# Mutations at a nanobody interface with a Clan AA aspartic protease

The binder covered a surface made mainly of strands, with adjoining loops, on a Clan AA aspartic protease from a Chloroflexota bacterium. Hydrophobic side chains lay there among polar and acidic ones. The binder was a 116-residue nanobody. All structures and binding effects described here were computed, not measured.

Target sequence: MEGVVGSDLEAGFALTLCGPSGIIREVDVIVDTGFSGYLTNPPGLASALALPQQGIGESLLAYGRITHFPYFAGGVMWDDHYLAIEIDAAETTPLVGMRLLHGYRLCADVYDGGRLTIERLP

Starting nanobody: EVQLVESGGGLVQAGGSLRLFCAASGFTFSDYQMAWLRQAPGKRREWVALIGKKGGAAYADSVKDRFTISRDNAKNTVSLQMNSLKPEDTAIYFCARIGKGPGLLWGQGTQVTVSS

Folding the sequences together gives this model.
């Protein structure tokens, strides 16, 4: 899979998302190696895909504060393969986490217009 | 002009088979993931099968092991082989390009009717 590093030095690519109710969208996503989950969606995108909520997760913020976030069931076309995954609600551009990247080599030329590659490890 | 044209629909008895075809034109076909979707009367349009750029296929649970999606990048075609058809497969079937434009690009659809 290939993408590009933007002027904000974020590494992005296009990813196809599928709701279980039959809605498909291609979305731009950002790689976040600090996120250990699969994928985040802003709540508006989760609603547009009609993703069923599976539960409410907890995250520890600064100063020991706990926040709650819904998470959803959805699917992605990942490297020419369909995966059923958990999608966390977050008020940001969709983020791809390390759980999706597991088994892949992530390479980025970190400058504006640099190449991003995500290649399956042997 | 970007176009997707579906064909091969019709009336078939339960347990029968149909093969749908989608002819694509006006874009670099090999650059896009493709899908078949369907819309039954009174229901939302739902994806049925997906095919990646390199031919990796995915299916909705309701059609898995009965339907087969394929693509021919030399002919700019997507096909859907539908076996062991059931009355609940009755729908308008749409070929779709998944991509970067303003959402999915759809064809006009082809009607599939499965009688009991």
């Amino acid at each position: 899979m290939e993408g590009v590093v933007g002027s904000d030095l974020e590494a992005g690519f296009a990813l196809t998302l599928c709701g279980p109710s039959g809605i498909i969208r291609e979305v731009d996503v950002i790689v976040d190696t600090g996120f250990s989950g699969y994928l985040t969606n802003p709540p508006g995108l989760a609603s547009a895909l009609a993703l069923p909520q599976q539960g409410i997760g907890e995250s520890l913020l600064a100063y020991g504060r706990i926040t709650h976030f819904p998470y959803f069931a959805g699917g992605v076309m990942w490297d020419d393969h369909y995966l059923a995954i958990e999608i966390d609600a977050a008020e940001t551009t969709p983020l791809v986490g390390m759980r999706l990247l597991h088994g892949y080599r992530l390479c980025a030329d970190v400058y504006d217009g640099g190449r991003l590659t995500i290649e399956r490890l042997p | 002009e970007v176009q997707l044209v579906e064909s091969g629909g019709g009336l078939v008895q339960a347990g029968g088979s149909l093969r749908l075809f989608c002819a694509a034109s006006g874009f670099t076909f090999s650059d896009y993931q493709m899908a078949w979707l369907r819309q039954a009367p009174g229901k939302r349009r739902e994806w049925v099968a997906l095919i990646g750029k390199k031919g990796g296929a995915a299916y909705a649970d309701s059609v898995k092991d009965r339907f087969t999606i394929s693509r021919d990048n030399a002919k700019n075609t997507v096909s859907l082989q539908m076996n062991s058809l059931k009355p609940e497969d009755t729908a308008i079937y749409f070929c779709a390009r998944i991509g970067k434009g303003p959402g999915l690009l759809w064809g006009q659809g082809t009607q599939v009717t499965v009688s009991s």

Numbering is sequential along each chain and follows no antibody scheme. Each candidate was built on the best design so far and compared with it. Mutations are always in the binder.

## CDR1, CDR2 and the hydrophobic patch

When Gln33→Gly and Lys53→Arg were introduced, the prediction was much looser binding. Gln33 in CDR1 had hydrogen-bonded to target Thr16, and the Lys53 backbone in CDR2 to target Asp80. Glycine cannot supply a side-chain bond, a plausible cost, but the complex could not be modelled reliably enough to tell.

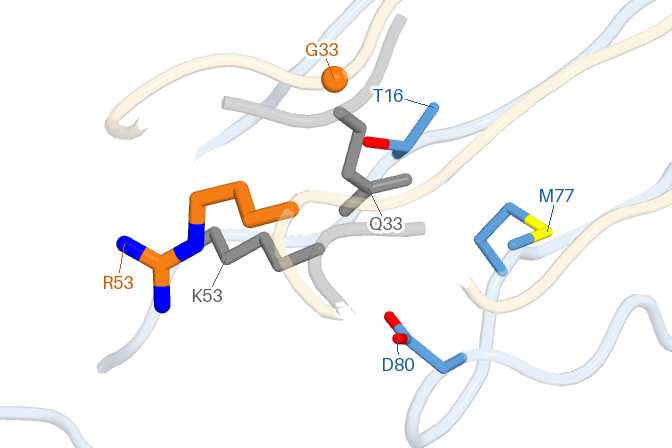
Gln33→Gly and Lys53→Arg near target Thr16, Met77 and Asp80, with old side chains gray, new ones orange and target residues blue. Dashes in these pictures mark polar contacts in a single prediction; the description keeps to bonds found in a majority of the models.

In brief, Leu50→Glu with Ile98→Leu was predicted to be far worse. Leu50 in CDR2 had rested against target Ile24 and Met77, and Ile98 in CDR3 against target Thr16 and Ile24. No dependable pose emerged, though burying a carboxylate in this hydrophobic patch would probably be costly.

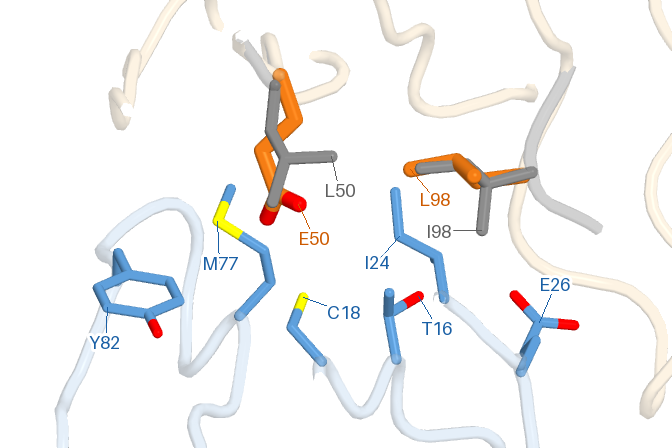
Leu50→Glu and Ile98→Leu, overlaid on the earlier pose, near target Thr16, Ile24 and Met77.

When the binder took on Leu50→Ile and Gly52→Arg, the result was a large predicted loss of binding, with an uncertain pose. Isoleucine kept position 50 hydrophobic but moved its branch toward the backbone. Gly52 in CDR2 had only grazed target Met77 and Asp80, and arginine may not have fitted there.

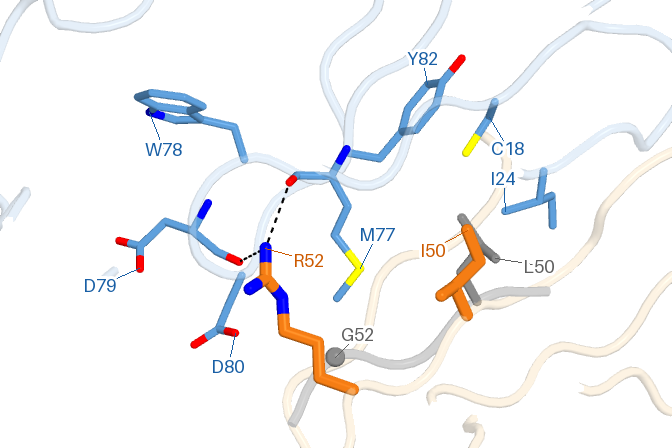
Leu50→Ile and Gly52→Arg near target Ile24, Met77 and Asp80.

With Ala58→Gly and Gly101→Glu in place, binding was expected to increase, and both were carried forward. Position 58 in CDR2 gave up most of its contact with target Tyr82, while position 101 in CDR3 had no steady contact before or after. Binder Gln33 gained contact with target Met77, so the binder may have settled differently, but the contacts did not clearly explain the gain.

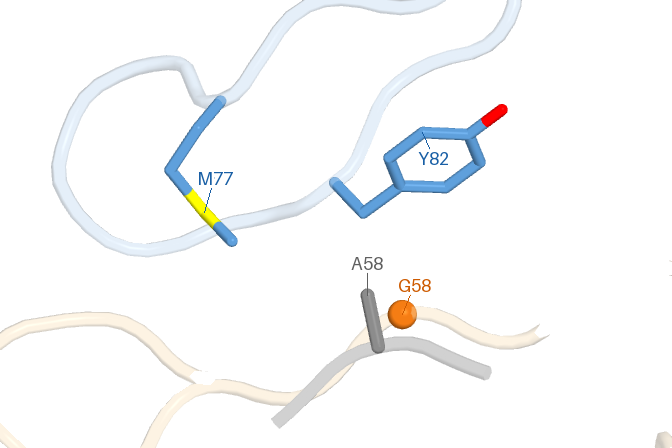
Ala58→Gly near target Met77 and Tyr82.

Introduced together, Gln33→Asn and Lys53→Pro improved the predicted affinity and were retained. The shorter Asn33 kept the hydrogen bond to target Thr16 but no longer reached Met77. Pro53, which has no backbone NH, lost the bond to target Asp80. Elsewhere, binder Glu46 met target Gly22 and binder Leu50 met Thr16. Proline may have stiffened CDR2 usefully, although neither mutation was tested alone.

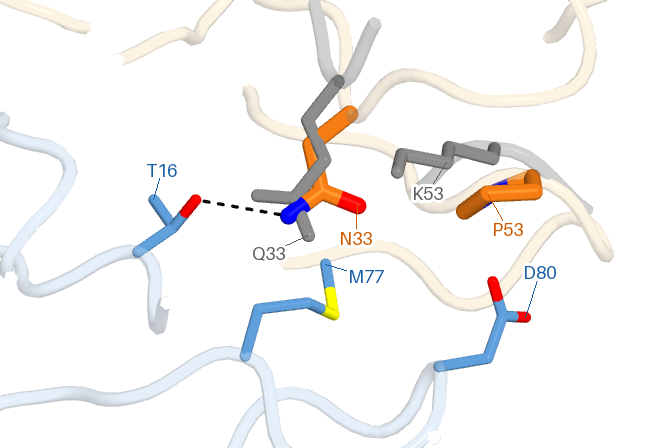
Gln33→Asn and Lys53→Pro near target Thr16, Met77 and Asp80.

## CDR3 and the neighboring residues over Ile24

In the model, Gly99→Asn with Pro102→His seemed to hurt binding. In CDR3, position 99 still only brushed target Glu26, and position 102 still had no steady partner. Binder Ile98 gained contact with Glu26, but Leu50 left target Tyr82, and Lys100 lost the packing and salt bridge it had by then formed with target Asp28. A shift in the loop may have been responsible.

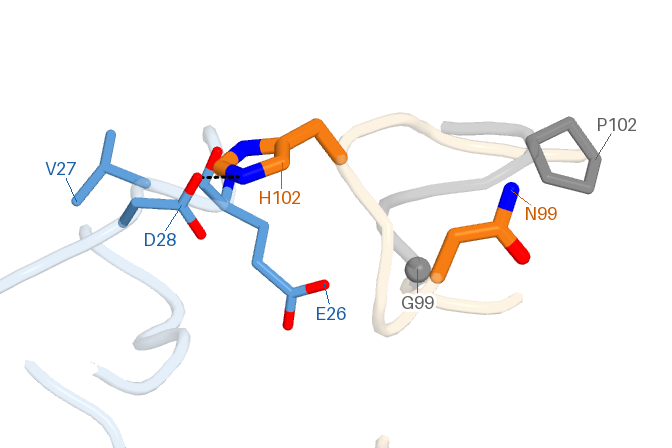
Gly99→Asn and Pro102→His near target Glu26, Val27 and Asp28, with the old binder overlaid on the new pose.

Introducing Leu50→Phe and Ala57→Pro gave much looser predicted binding and no trustworthy pose. Leu50 had lain against target Thr16, Ile24, Met77 and Tyr82, where an aromatic ring may have been too bulky. Ala57 had only skimmed Tyr82, but proline could have distorted the CDR2 backbone.

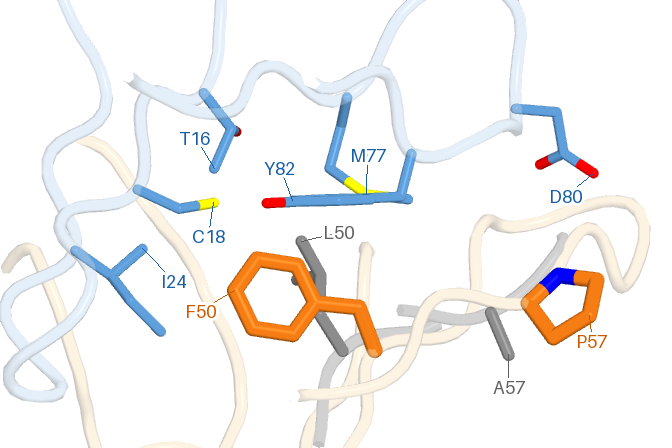
Leu50→Phe and Ala57→Pro near target Thr16, Ile24, Met77 and Tyr82.

In a word, the prediction for Ile98→Val with Pro102→His was worse. The shorter Val98 kept target Thr16 but lost Ile24, and His102 again found no steady partner. Binder Lys100 also lost its packing against target Asp28.

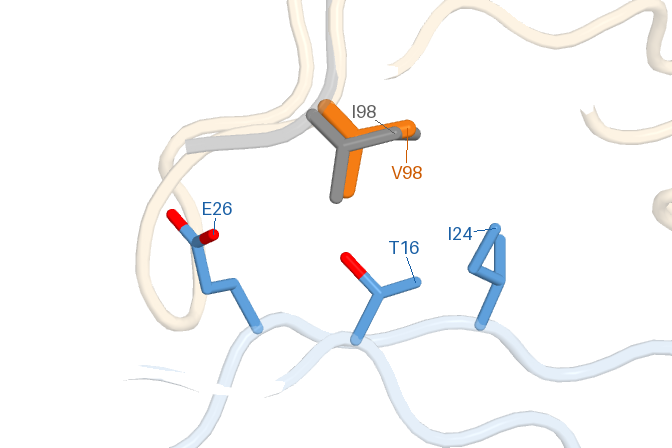
Ile98→Val near target Thr16, Ile24 and Glu26.

When the binder took on Ile98→Val and Gly99→Asn, the result was a predicted loss of binding. This time Val98 touched both target Thr16 and Ile24, and Asn99 formed a backbone-to-backbone hydrogen bond with target Glu26. However, binder Leu50 left Tyr82 and Lys100 no longer lay against Asp28. That loss at Lys100 recurred in each pairing of Val98, Asn99 and His102, suggesting that it mattered.

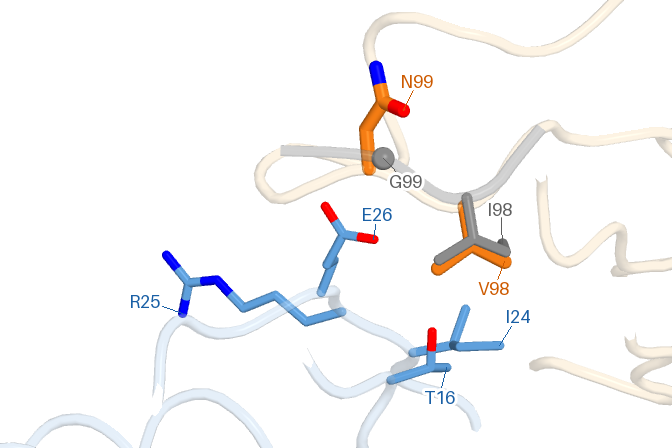
Ile98→Val and Gly99→Asn near target Thr16, Ile24 and Glu26.

With Ala35→Pro and Gly99→Lys, binding was expected to stay about level, and neither was kept. Pro35 in CDR1 made fuller contact with target Ile24 than alanine had, while Lys99 only brushed target Glu26, forming no salt bridge. Binder Asn33 gained Met77 and Ile98 gained Glu26, but Leu50 lost Tyr82, so the changes may have cancelled.

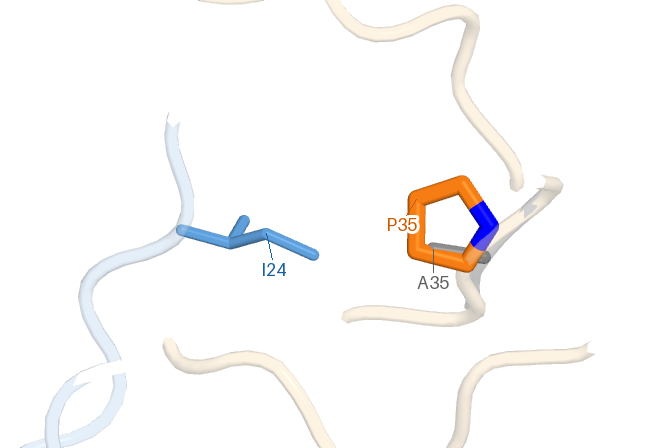
Ala35→Pro near target Ile24.

## CDR2 along Met77, Asp80 and Tyr82

Introduced together, Gly55→Leu and Gly58→Ala severely compromised the predicted affinity. Leu55 kept the backbone bond to target Asp80, Ala58 restored contact with target Tyr82, and binder Lys54 gained a salt bridge to target Asp79. In the framework, however, Glu46 lost target Gly22, and Trp47 lost both its contact with target Cys18 and its hydrogen bond to the Gly19 backbone. The CDR2 gains apparently came at the expense of this framework anchor.

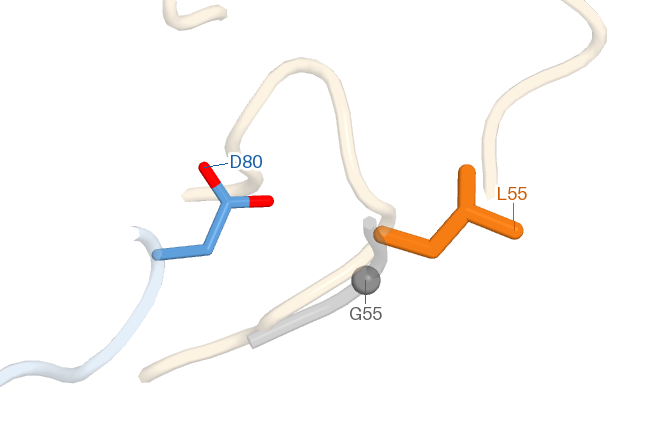
Gly55→Leu near target Asp80.

Leu50→Val with Leu104→Val seemed to help binding in the model, and both were carried forward. Val50 kept target Ile24 and Met77 while releasing Thr16 and Tyr82. Val104 in CDR3 retained only a marginal contact with Ile24, which leucine had rested against. The smaller side chains may have let the binder sit closer, since this design also had a backbone bond between its Gly99 and target Glu26.

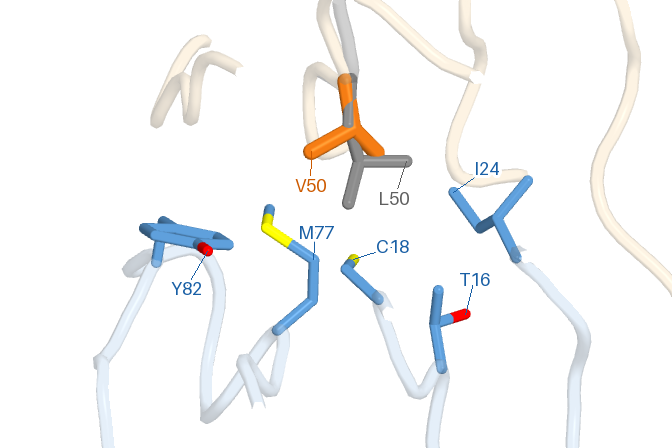
Leu50→Val near target Thr16, Ile24, Met77 and Tyr82.

When Gly52→Leu and Gly99→Tyr were introduced, predicted binding was far looser and the pose unresolved. Gly52 had sat at the edge of target Met77 and Asp80, and Gly99 had bonded to the Glu26 backbone. As with arginine earlier, a large side chain at position 52 may have lacked room, though tyrosine could also have disrupted CDR3.

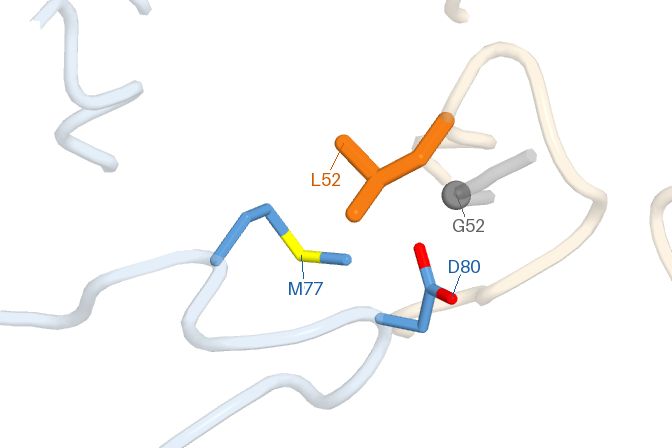
Gly52→Leu near target Met77 and Asp80.

In short, Gly56→Phe with Gly58→Ser was predicted to be far worse, and its placement on the target was unreliable. The Gly56 backbone had hydrogen-bonded to target Asp80, and Gly58 had lightly touched Tyr82. Glycine permits backbone angles that other residues disfavor, and this turn may have needed them.

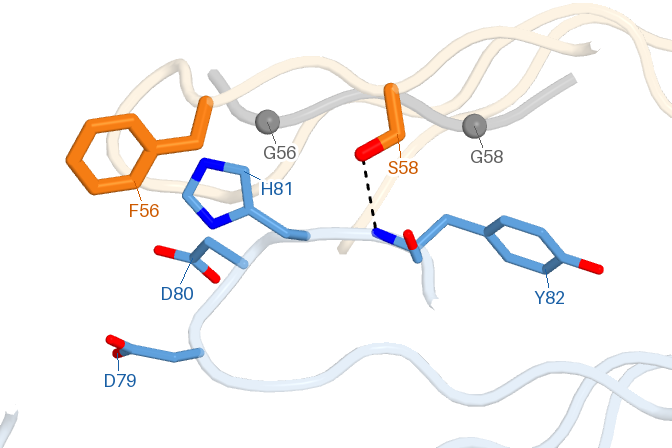
Gly56→Phe and Gly58→Ser near target Asp79, Asp80 and Tyr82.

When the binder took on Gly56→Asn and Gly58→Arg, the result was a large predicted loss of binding, again without a dependable pose. Asparagine often substitutes for glycine in turns, but whether it preserved the bond to target Asp80 could not be judged. Arginine may have crowded target Tyr82.

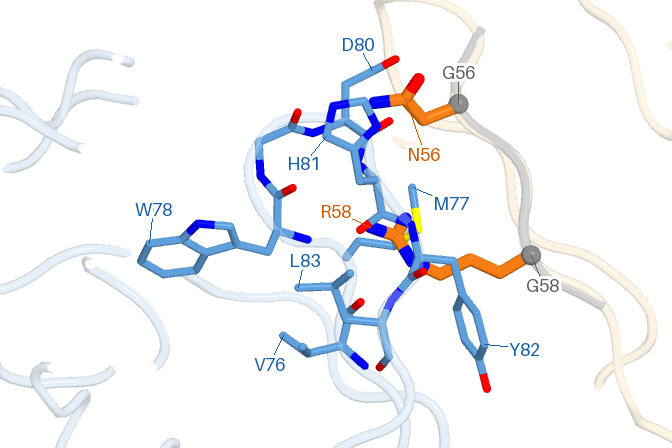
Gly56→Asn and Gly58→Arg, overlaid on the earlier pose, near target Met77, Asp80 and Tyr82.

With Val50→Thr and Gly58→Leu, binding was expected to fall sharply, and no credible complex was obtained. Threonine resembles valine in shape but would bring a hydroxyl to the hydrophobic target residues Ile24 and Met77. Leucine added bulk where glycine had just reached Tyr82. Either could have been responsible.

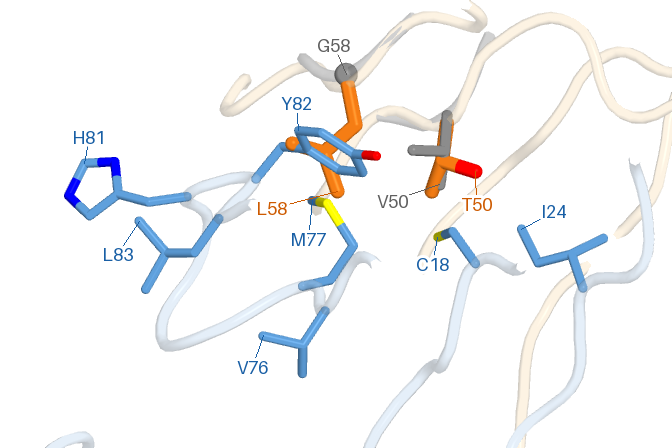
Val50→Thr and Gly58→Leu, overlaid on the earlier pose, near target Ile24, Met77 and Tyr82.

## The assembled interface

The best design overall carried Gln33→Asn, Leu50→Val, Lys53→Pro, Ala58→Gly, Gly101→Glu and Leu104→Val. It was predicted to bind far better than the start, and its interface was modelled with confidence.

Final nanobody: EVQLVESGGGLVQAGGSLRLFCAASGFTFSDYNMAWLRQAPGKRREWVAVIGPKGGAGYADSVKDRFTISRDNAKNTVSLQMNSLKPEDTAIYFCARIGKEPGVLWGQGTQVTVSS

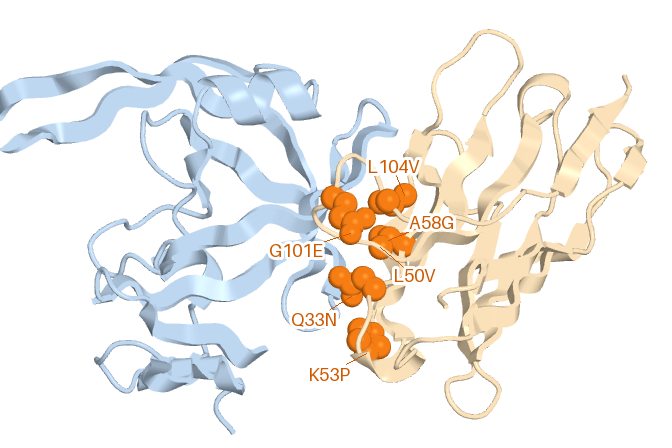
The final complex, with the target pale blue, the binder pale orange and side chains that differ from the start as orange spheres.

The predictions favored a hydrophobic core around target Ile24. Binder Trp47, never mutated, covered target Cys18, Gly22, Ile23, Ile24 and Tyr82 and hydrogen-bonded to the Gly19 and Gly22 backbones. Beside it, they favored a compact nonpolar Val50 against Ile24 and Met77, and Ile98 against Thr16, Ile24 and Arg25.

Polar contacts ringed this core. Binder Asn33 bonded to target Thr16, Arg44 to Ser21, and the backbone of Lys54, Gly55 and Gly56 to Asp80. In CDR3, Gly99 paired with the target's Glu26 backbone, and Lys100 supplied a positive charge for Asp28.

Because mutations came in pairs, individual preferences remain inferences. With that limit, the predictions favored keeping glycine at binder positions 52, 55, 56 and 58. They disfavored polar, charged or aromatic side chains at position 50, and changes that pulled Trp47 or Lys100 away from the target, even when new contacts formed elsewhere.